Client: This site mixes alanines and phenylalanines, mostly on helices, with acidic and basic side chains. How can a nanobody cover the greasy parts without leaving charges buried and unpaired? The target is the enamine deaminase RidA from Alphaproteobacteria.

Target sequence: MTDRKITEIRCAEAPPPGGHYAQAVLHGDTLYISGQLGVTKDTPDADTVPIADQMAFALGNIAAIGRVVGAGVDDIVRCTVYVADIAHWDEANRAYAAFFGAHRPARSIVPCGPLHFGALIEIDAVVAVSA

Starting nanobody: QVQLQESGGGLVQAGGSLRLSCAASGSISSFNYVGWYRQAPGKQREFVAISLKSFSHSAGSVKGRFTISRDNAKNTVYLQMNSLEPEDTAVYYCNVFYNGVFYWGQGTQVTVSA

The two are predicted to dock like this:
């Protein structure tokens, strides 16, 4: 079946969209998850929240969104990890690896400068959705 | 402000089991994110497991051995730790993410002897 339908996916456990975007979009067998910050708009002094906590929060929200369509962590095929400063690379890599273990999504880590709300981490993801 | 208290740590032989508990001052049903982390001497704190309201995930190093759960009636979060290995020796912390802030407990020591 060629599925041209684009379906907005919403997960109540993850932060709602803060702008003109969907939390996630399902098209065919692929789920596209919008960037998940490592903090929220209500996090005070977000740049003091450790990278490990920010990584776990962002990836945890990605995993929760995938569960809405029946996907697991091992179904995540790609992550793009934005870090506020290249100096965060090693800590972000360790936290990312601890989350995924043996599963290795395709990945980029991009030093990008200041993120919204002072976050140190933002991650988008692409997820394979099986029937 | 959320206050957390871990318990259930101790000394156990390799292959054994422990269940850690985390008591919270607020209702655990109010927290979207509850986690367990650990820190071995001389190492950085590392992720162990998370529980969102409808989903949980454990770190790869403990996958299949450690399970996070919630008991709303007892207002407690648990970490069931099976098939313990000496490499699991660490101080274990629970945390919650609430109103944009991570809150941490004081930690409970787990020591796994060969």
């Amino acid at each position: 079946m060629t599925d041209r339908k684009i379906t907005e996916i919403r997960c109540a456990e993850a932060p709602p969209p803060g702008g003109h975007y969907a939390q996630a979009v399902l098209h065919g067998d692929t789920l596209y998850i919008s960037g998940q910050l490592g903090v929220t708009k209500d996090t005070p002094d977000a740049d003091t929240v450790p990278i490990a906590d920010q990584m776990a929060f962002a990836l945890g929200n990605i995993a929760a969104i995938g569960r809405v369509v029946g996907a697991g962590v091992d179904d995540i095929v790609r992550c793009t990890v934005y870090v506020a400063d290249i100096a965060h690379w090693d800590e972000a890599n360790r936290a990312y690896a601890a989350f995924f273990g043996a599963h290795r999504p395709a990945r980029s880590i991009v030093p990008c400068g200041p993120l919204h709300f002072g976050a140190l981490i933002e991650i988008d993801a692409v997820v394979a959705v099986s029937a | 402000q959320v206050q957390l208290q871990e318990s259930g740590g101790g000394l156990v032989q390799a292959g054994g089991s422990l269940r850690l508990s985390c008591a919270a001052s607020g209702s655990i049903s109010s927290f979207n994110y509850v986690g367990w982390y650990r820190q071995a001497p001389g190492k950085q704190r590392e992720f162990v497991a998370i529980s969102l309201k409808s989903f949980s995930h454990s770190a790869g190093s403990v996958k299949g051995r450690f399970t996070i759960s919630r008991d709303n009636a007892k207002n407690t979060v648990y970490l069931q730790m099976n098939s313990l290995e000496p490499e699991d020796t660490a101080v274990y912390y629970c945390n919650v993410f609430y109103n944009g802030v991570f809150y941490w407990g004081q930690g409970t020591q787990v020591t796994v002897s060969a």

Consultant: It needs to match both shape and polarity. Every structure and binding effect I describe, however plausible, is a prediction and not a measurement. Numbering is sequential along each chain, with no antibody scheme.

Client: Taking changes to the binder in turn, what does Ile50Arg in CDR2 do?

Consultant: It ranks worse than the start. Isoleucine rests against target Gly60, whereas arginine forms a salt bridge with target Glu13, hydrogen-bonds to its Asn61 and touches its Phe57. The nanobody also sits differently, so those attractive contacts may come at the expense of the overall fit.

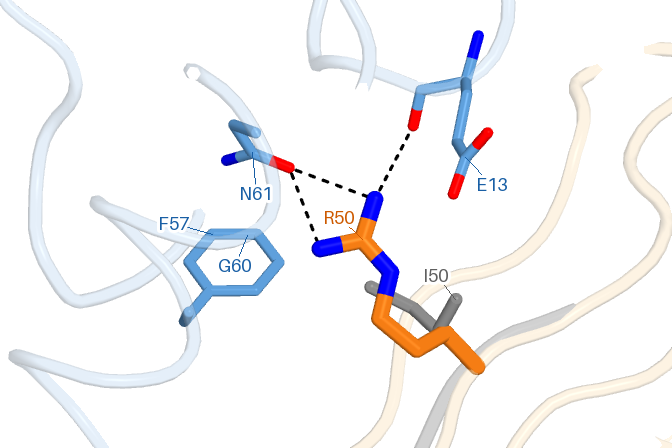
Ile50Arg near target Glu13, Phe57 and Asn61, with the old binder laid onto the new pose (old side chain gray, new orange, target blue). Only one of the repeated predictions is pictured each time, with dashes for its possible hydrogen bonds; the discussion ignores those that don't recur across predictions.

Client: What about Tyr33Glu/Ser58Phe?

Consultant: That is predicted to be very damaging, leaving no reliable binding arrangement. Binder Tyr33, in CDR1, lies against target Phe57, while binder Ser58 only grazes target Phe99. A carboxylate seems a poor substitute beside an aromatic ring, but the added bulk at 58 could also be responsible.

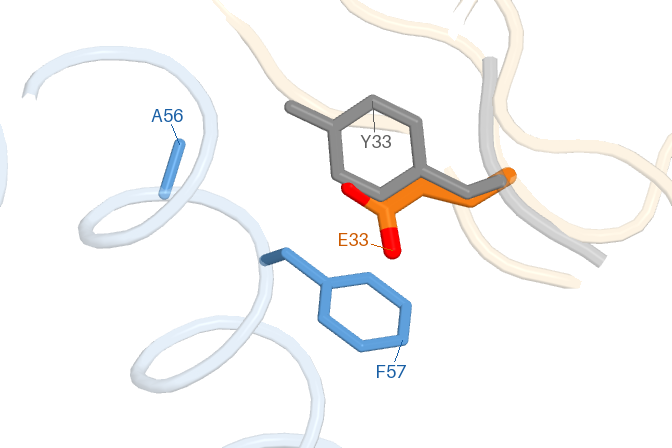
Tyr33Glu with target Ala56 and Phe57.

Client: And Asn32Gly/Ser54Tyr/Phe102Lys?

Consultant: It ranks far worse, and its placement is uncertain. Binder Ser54 originally hydrogen-bonds to target Glu13, which binder Asn32 brushes. In CDR3, Phe102 covers target Val49, Asp53 and Phe57. Polar and apolar contacts are disturbed together, so I cannot single out a cause.

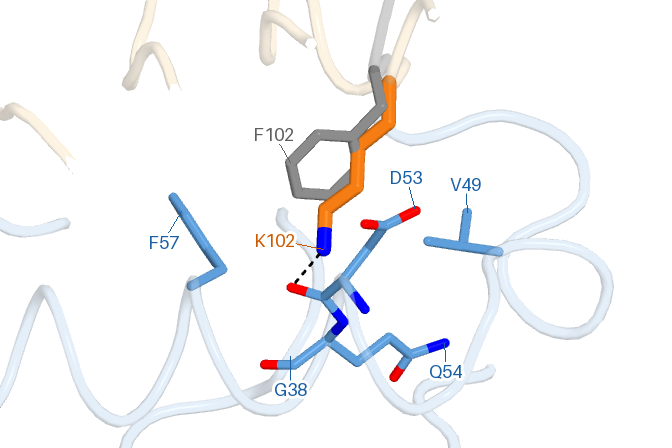
Phe102Lys with target Val49, Asp53 and Phe57.

Client: How does Phe55Gln/Ser58Tyr fare?

Consultant: It is computed to be strongly unfavorable, with no dependable pose. Binder Phe55, in CDR2, leans on target Ala63 and Arg67. Glutamine lacks a ring to lay along the arginine, although enlarging binder Ser58 again confounds the comparison.

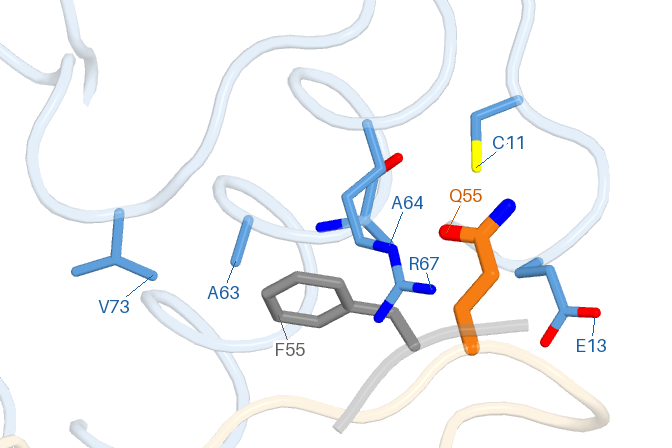
Phe55Gln with target Ala63, Ala64 and Arg67.

Client: What happens with Ile50Pro/Leu52Thr/Phe55Ser?

Consultant: This variant ranks far worse and cannot be placed with confidence. The three original CDR2 side chains cover a helical stretch of the target, including Gly60, Ala63 and Ala64. The replacements offer less hydrophobic surface, and proline may also distort the binder's backbone.

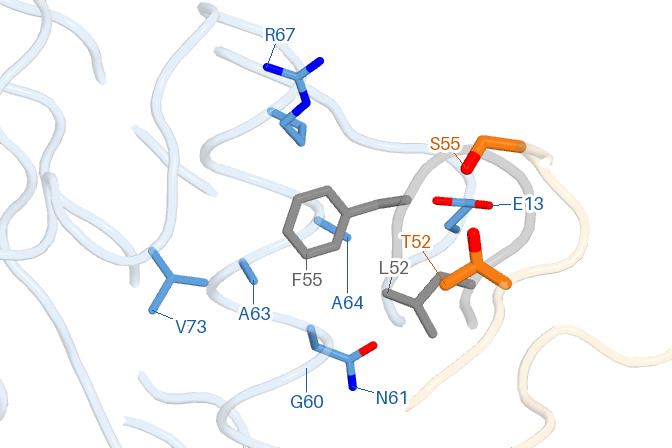
Phe55Ser and Leu52Thr near target Ala63, Ala64 and Arg67, laid onto the earlier pose.

Client: What about Val34Met in CDR1?

Consultant: It is predicted to be advantageous and becomes the running best. Neither valine nor methionine keeps steady contact with the target. However, binder Asn32 now touches target Glu13 and hydrogen-bonds to its backbone, and binder Phe55 reaches target Gly60. I infer that altered packing within the nanobody repositions its loops.

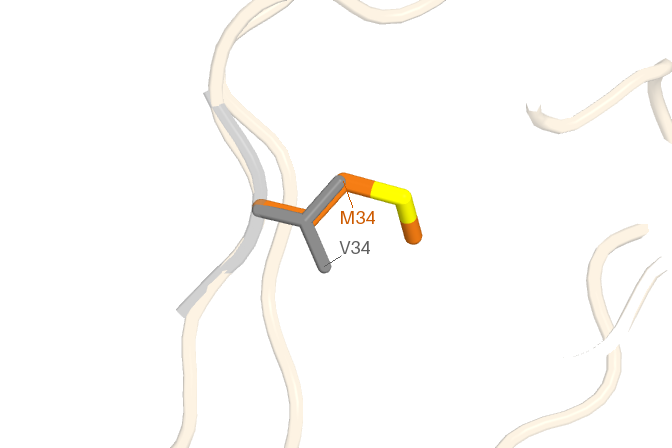
Val34Met, with no target residue close enough to draw.

Client: With Met34 kept, what does Phe55Trp do?

Consultant: It ranks worse. Tryptophan retains target Ala63 and Arg67 and reaches Val73, but gives up Gly60 and Ala64. Binder Asn32 also loses target Glu13, and binder Tyr33 loses target Ala56. The larger ring probably sits less snugly against the helix.

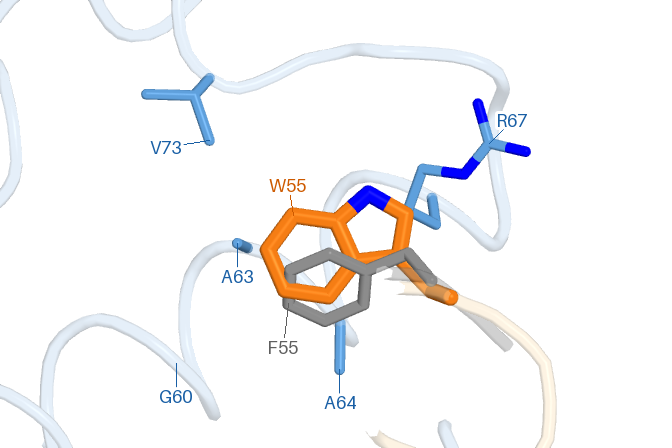
Phe55Trp with target Ala63, Arg67 and Val73.

Client: And Met34Val/His57Tyr/Phe97Ser?

Consultant: The prediction is severely damaging, with no trustworthy pose. Besides undoing the methionine, this replaces binder His57, which touches target Val73 and Phe99 and hydrogen-bonds to the latter's backbone. It also strips the CDR3 ring that meets target Thr40 and Phe57. Any of these could contribute.

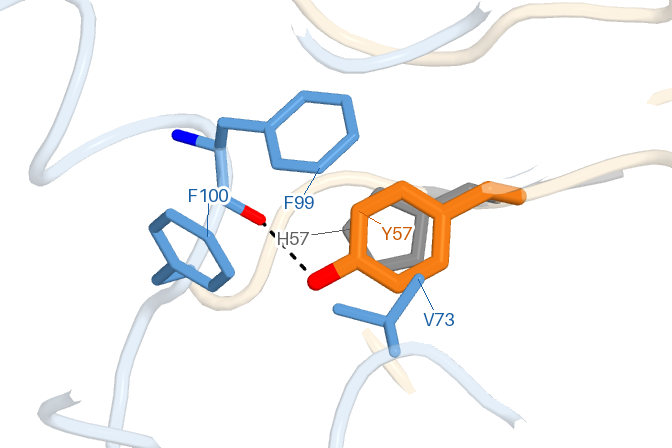
His57Tyr with target Val73 and Phe99.

Client: How about Tyr33Val/Leu52Ile/Phe55Tyr?

Consultant: It ranks far below the running best, and the pose becomes unreliable. Valine has less reach than binder Tyr33, which covers target Ala56 and Phe57. Isoleucine reshapes the side chain beside target Glu13, and tyrosine adds a hydroxyl near target Ala63 and Ala64. Their effects cannot be separated.

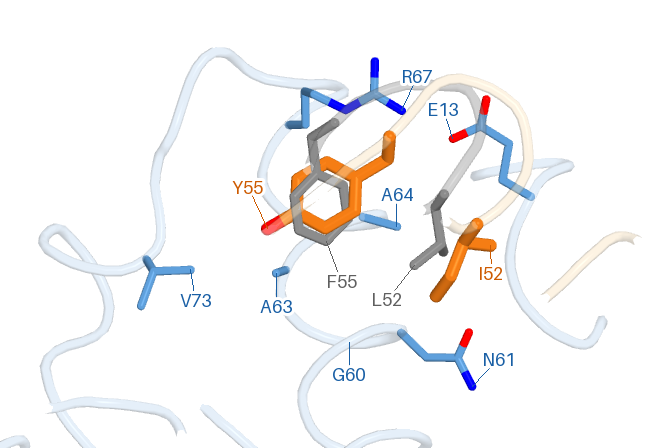
Phe55Tyr and Leu52Ile near target Glu13, Ala63 and Ala64.

Client: What does Lys53Arg in CDR2 do?

Consultant: On this background it is computed to be unfavorable. Binder Lys53 has a backbone hydrogen bond with target Glu13, while arginine makes only glancing contact, and binder Tyr33 loses target Ala56. The charge is unchanged, so local backbone positioning may be the issue.

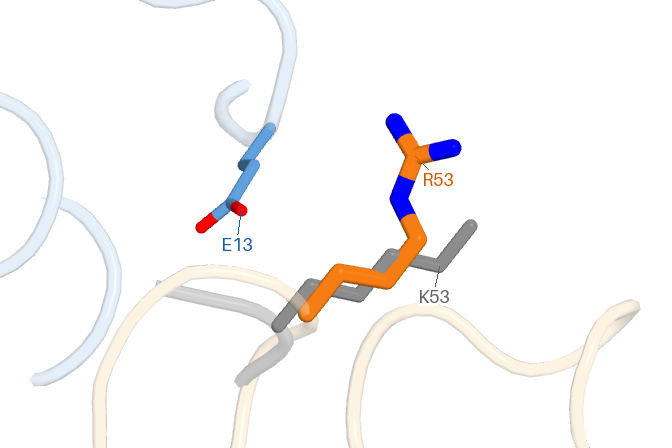
Lys53Arg with target Glu13.

Client: And His57Ile?

Consultant: That ranks worse. Isoleucine keeps target Val73 but loses Phe99, and its side chain cannot hydrogen-bond. The framework makes some new contacts, yet binder Tyr33 leaves target Ala56 and binder Phe55 leaves target Gly60. In this setting, the exchange apparently costs more than it returns.

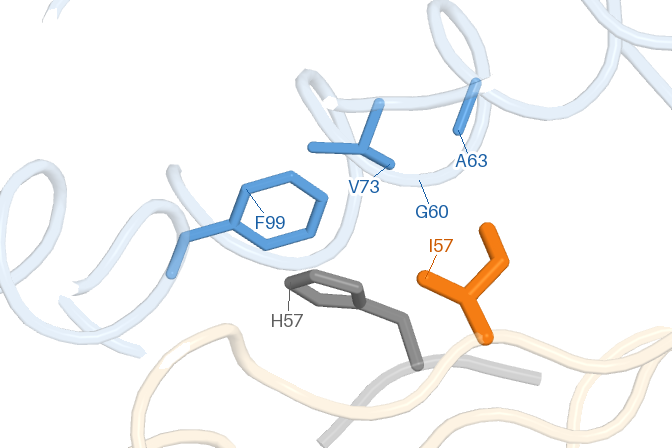
His57Ile with target Val73 and Phe99.

Client: What about Asn32Gly/Phe102Asp?

Consultant: The pair is predicted to be highly damaging, and no convincing complex emerges. Glycine removes the binder side chain that meets target Glu13. Aspartate replaces a ring lying against target Val49, Asp53 and Phe57, and could be repelled by that Asp53. Neither explanation is tested alone.

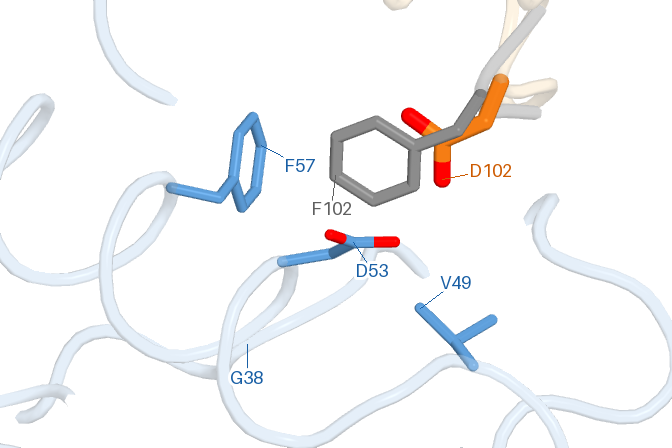
Phe102Asp near target Val49, Asp53 and Phe57, laid onto the earlier pose.

Client: How does Tyr33Gln/Ser58Gly/Gly100Pro do?

Consultant: It ranks far worse, with the pose unresolved. The binder loses its ring against target Ala56 and Phe57 and its faint touch on target Phe99. Binder Gly100 has a backbone hydrogen bond with target Thr43, which proline, rigid and lacking an amide hydrogen, might disrupt.

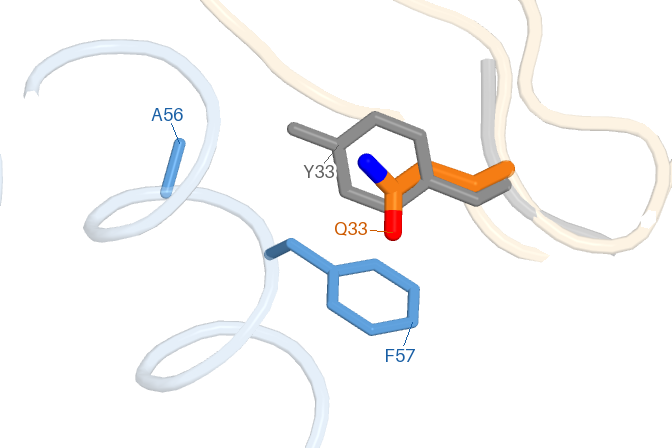
Tyr33Gln near target Ala56 and Phe57, laid onto the earlier pose.

Client: And Tyr33Leu/Leu52Pro/Phe55Ile?

Consultant: Together they are computed to be very unfavorable, with no credible placement. Binder Tyr33 and Phe55 normally span the target helix from Ala56 to Arg67. Their replacements are hydrophobic, so flat ring shape may matter, though proline beside target Glu13 could instead be deforming CDR2.

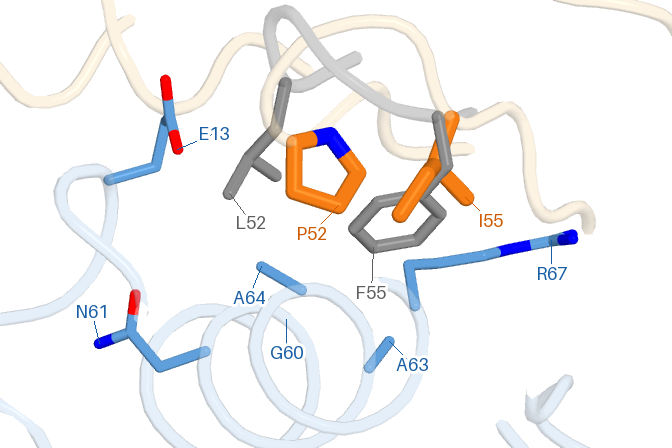
Phe55Ile and Leu52Pro near target Glu13, Ala64 and Arg67.

Client: What about Leu52Gly/Phe102Trp?

Consultant: This ranks better and becomes the running best. Tryptophan keeps target Val49, Asp53 and Phe57 and adds Val39. Glycine scarcely reaches target Glu13, and binder Asn32 loses it. Binder Tyr33 trades target Ala56 for Glu13, Gly60 and a hydrogen bond to Asn61. Removing leucine may make room for that tyrosine, but neither change is isolated.

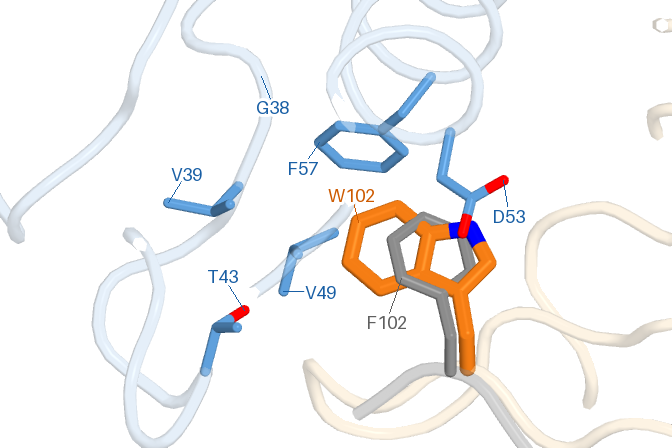
Phe102Trp with target Val39, Val49, Asp53 and Phe57.

Client: Building on Met34, Gly52 and Trp102, what does Ser56Gly/His57Ile do?

Consultant: It ranks far worse. Binder position 56 has no steady target contact either way. Isoleucine touches target Ala63 and Val73 but forfeits Phe99 and its hydrogen bond. Binder Tyr33 and Phe55 both leave target Gly60, and the latter also leaves Ala63, suggesting a looser fit along the helix.

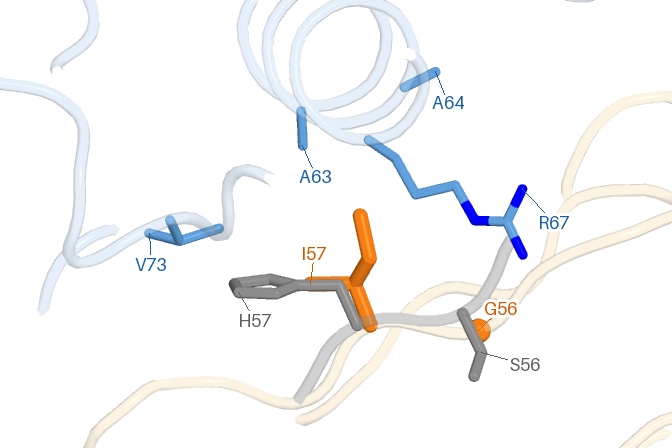
His57Ile and Ser56Gly near target Ala63 and Val73, with the old binder laid onto the new pose.

Client: And Lys53Arg/His57Ile/Trp102Ala?

Consultant: The combination is predicted to be advantageous and takes over as the running best. The pose shifts. Binder Arg53 keeps the backbone hydrogen bond with target Glu13, binder Ile57 moves onto target Ala63 and Arg67, and binder Ala102 retains only target Asp53. Binder Tyr33 gains target Ala64 and a hydrogen bond to the backbone of Glu13.

The first two changes each rank worse alone on an earlier background. Perhaps shrinking position 102 permits a seating that suits them, though Gly52 is also present now and no variant separates these effects.

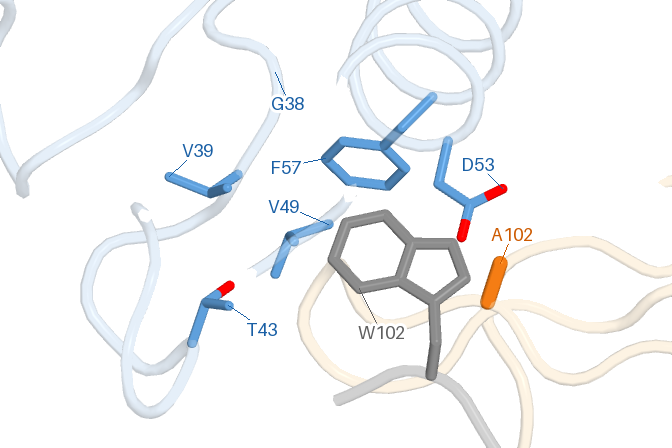
Trp102Ala with target Val39, Val49, Asp53 and Phe57.

Client: Which design is best overall?

Consultant: That one, which carries Val34Met/Leu52Gly/Lys53Arg/His57Ile/Phe102Ala relative to the start. It ranks far better than the starting nanobody, and its interface is predicted with confidence.

Final sequence: QVQLQESGGGLVQAGGSLRLSCAASGSISSFNYMGWYRQAPGKQREFVAISGRSFSISAGSVKGRFTISRDNAKNTVYLQMNSLEPEDTAVYYCNVFYNGVAYWGQGTQVTVSA

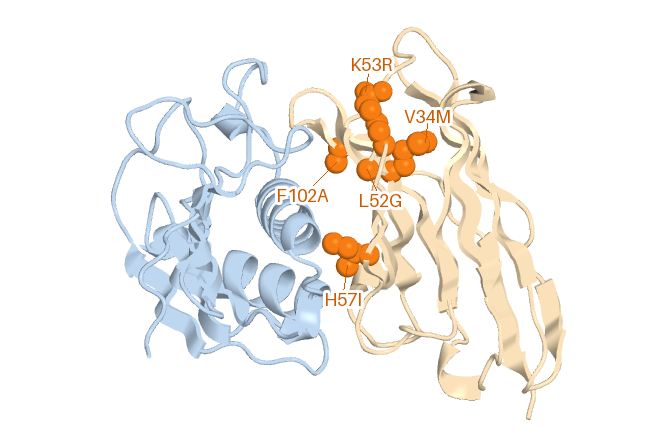
The final complex, with the target pale blue, the binder pale orange and side chains that differ from the start as orange spheres.

Client: So what does this target want from a binder?

Consultant: The predictions favor aromatic rings along its helix: binder Tyr33 over target Phe57 to Ala64, with a hydrogen bond to Asn61; binder Phe55 against target Ala64 and Arg67; and binder Phe97 against target Ala56 and Phe57. Every variant replacing one of these ranks worse, although only Phe55Trp is tested alone.

The target's polar groups take hydrogen bonds, Glu13 from binder positions 33, 53 and 54, and Asp53 from framework Trp104. Methionine at binder position 34 seems to help indirectly. Glycine at 52 works in combination, and Arg53 and Ile57 are favored only together and alongside Ala102.

The predictions argue against arginine at binder position 50 and tryptophan at 55. More tentatively, since these occur only with other changes, they discourage charge at 33 or 102, prolines at the interface, glycine at 32 and bulky rings at 58. Position 102 accepts either tryptophan or alanine in the right company, so judge a side chain by how the whole nanobody sits with it.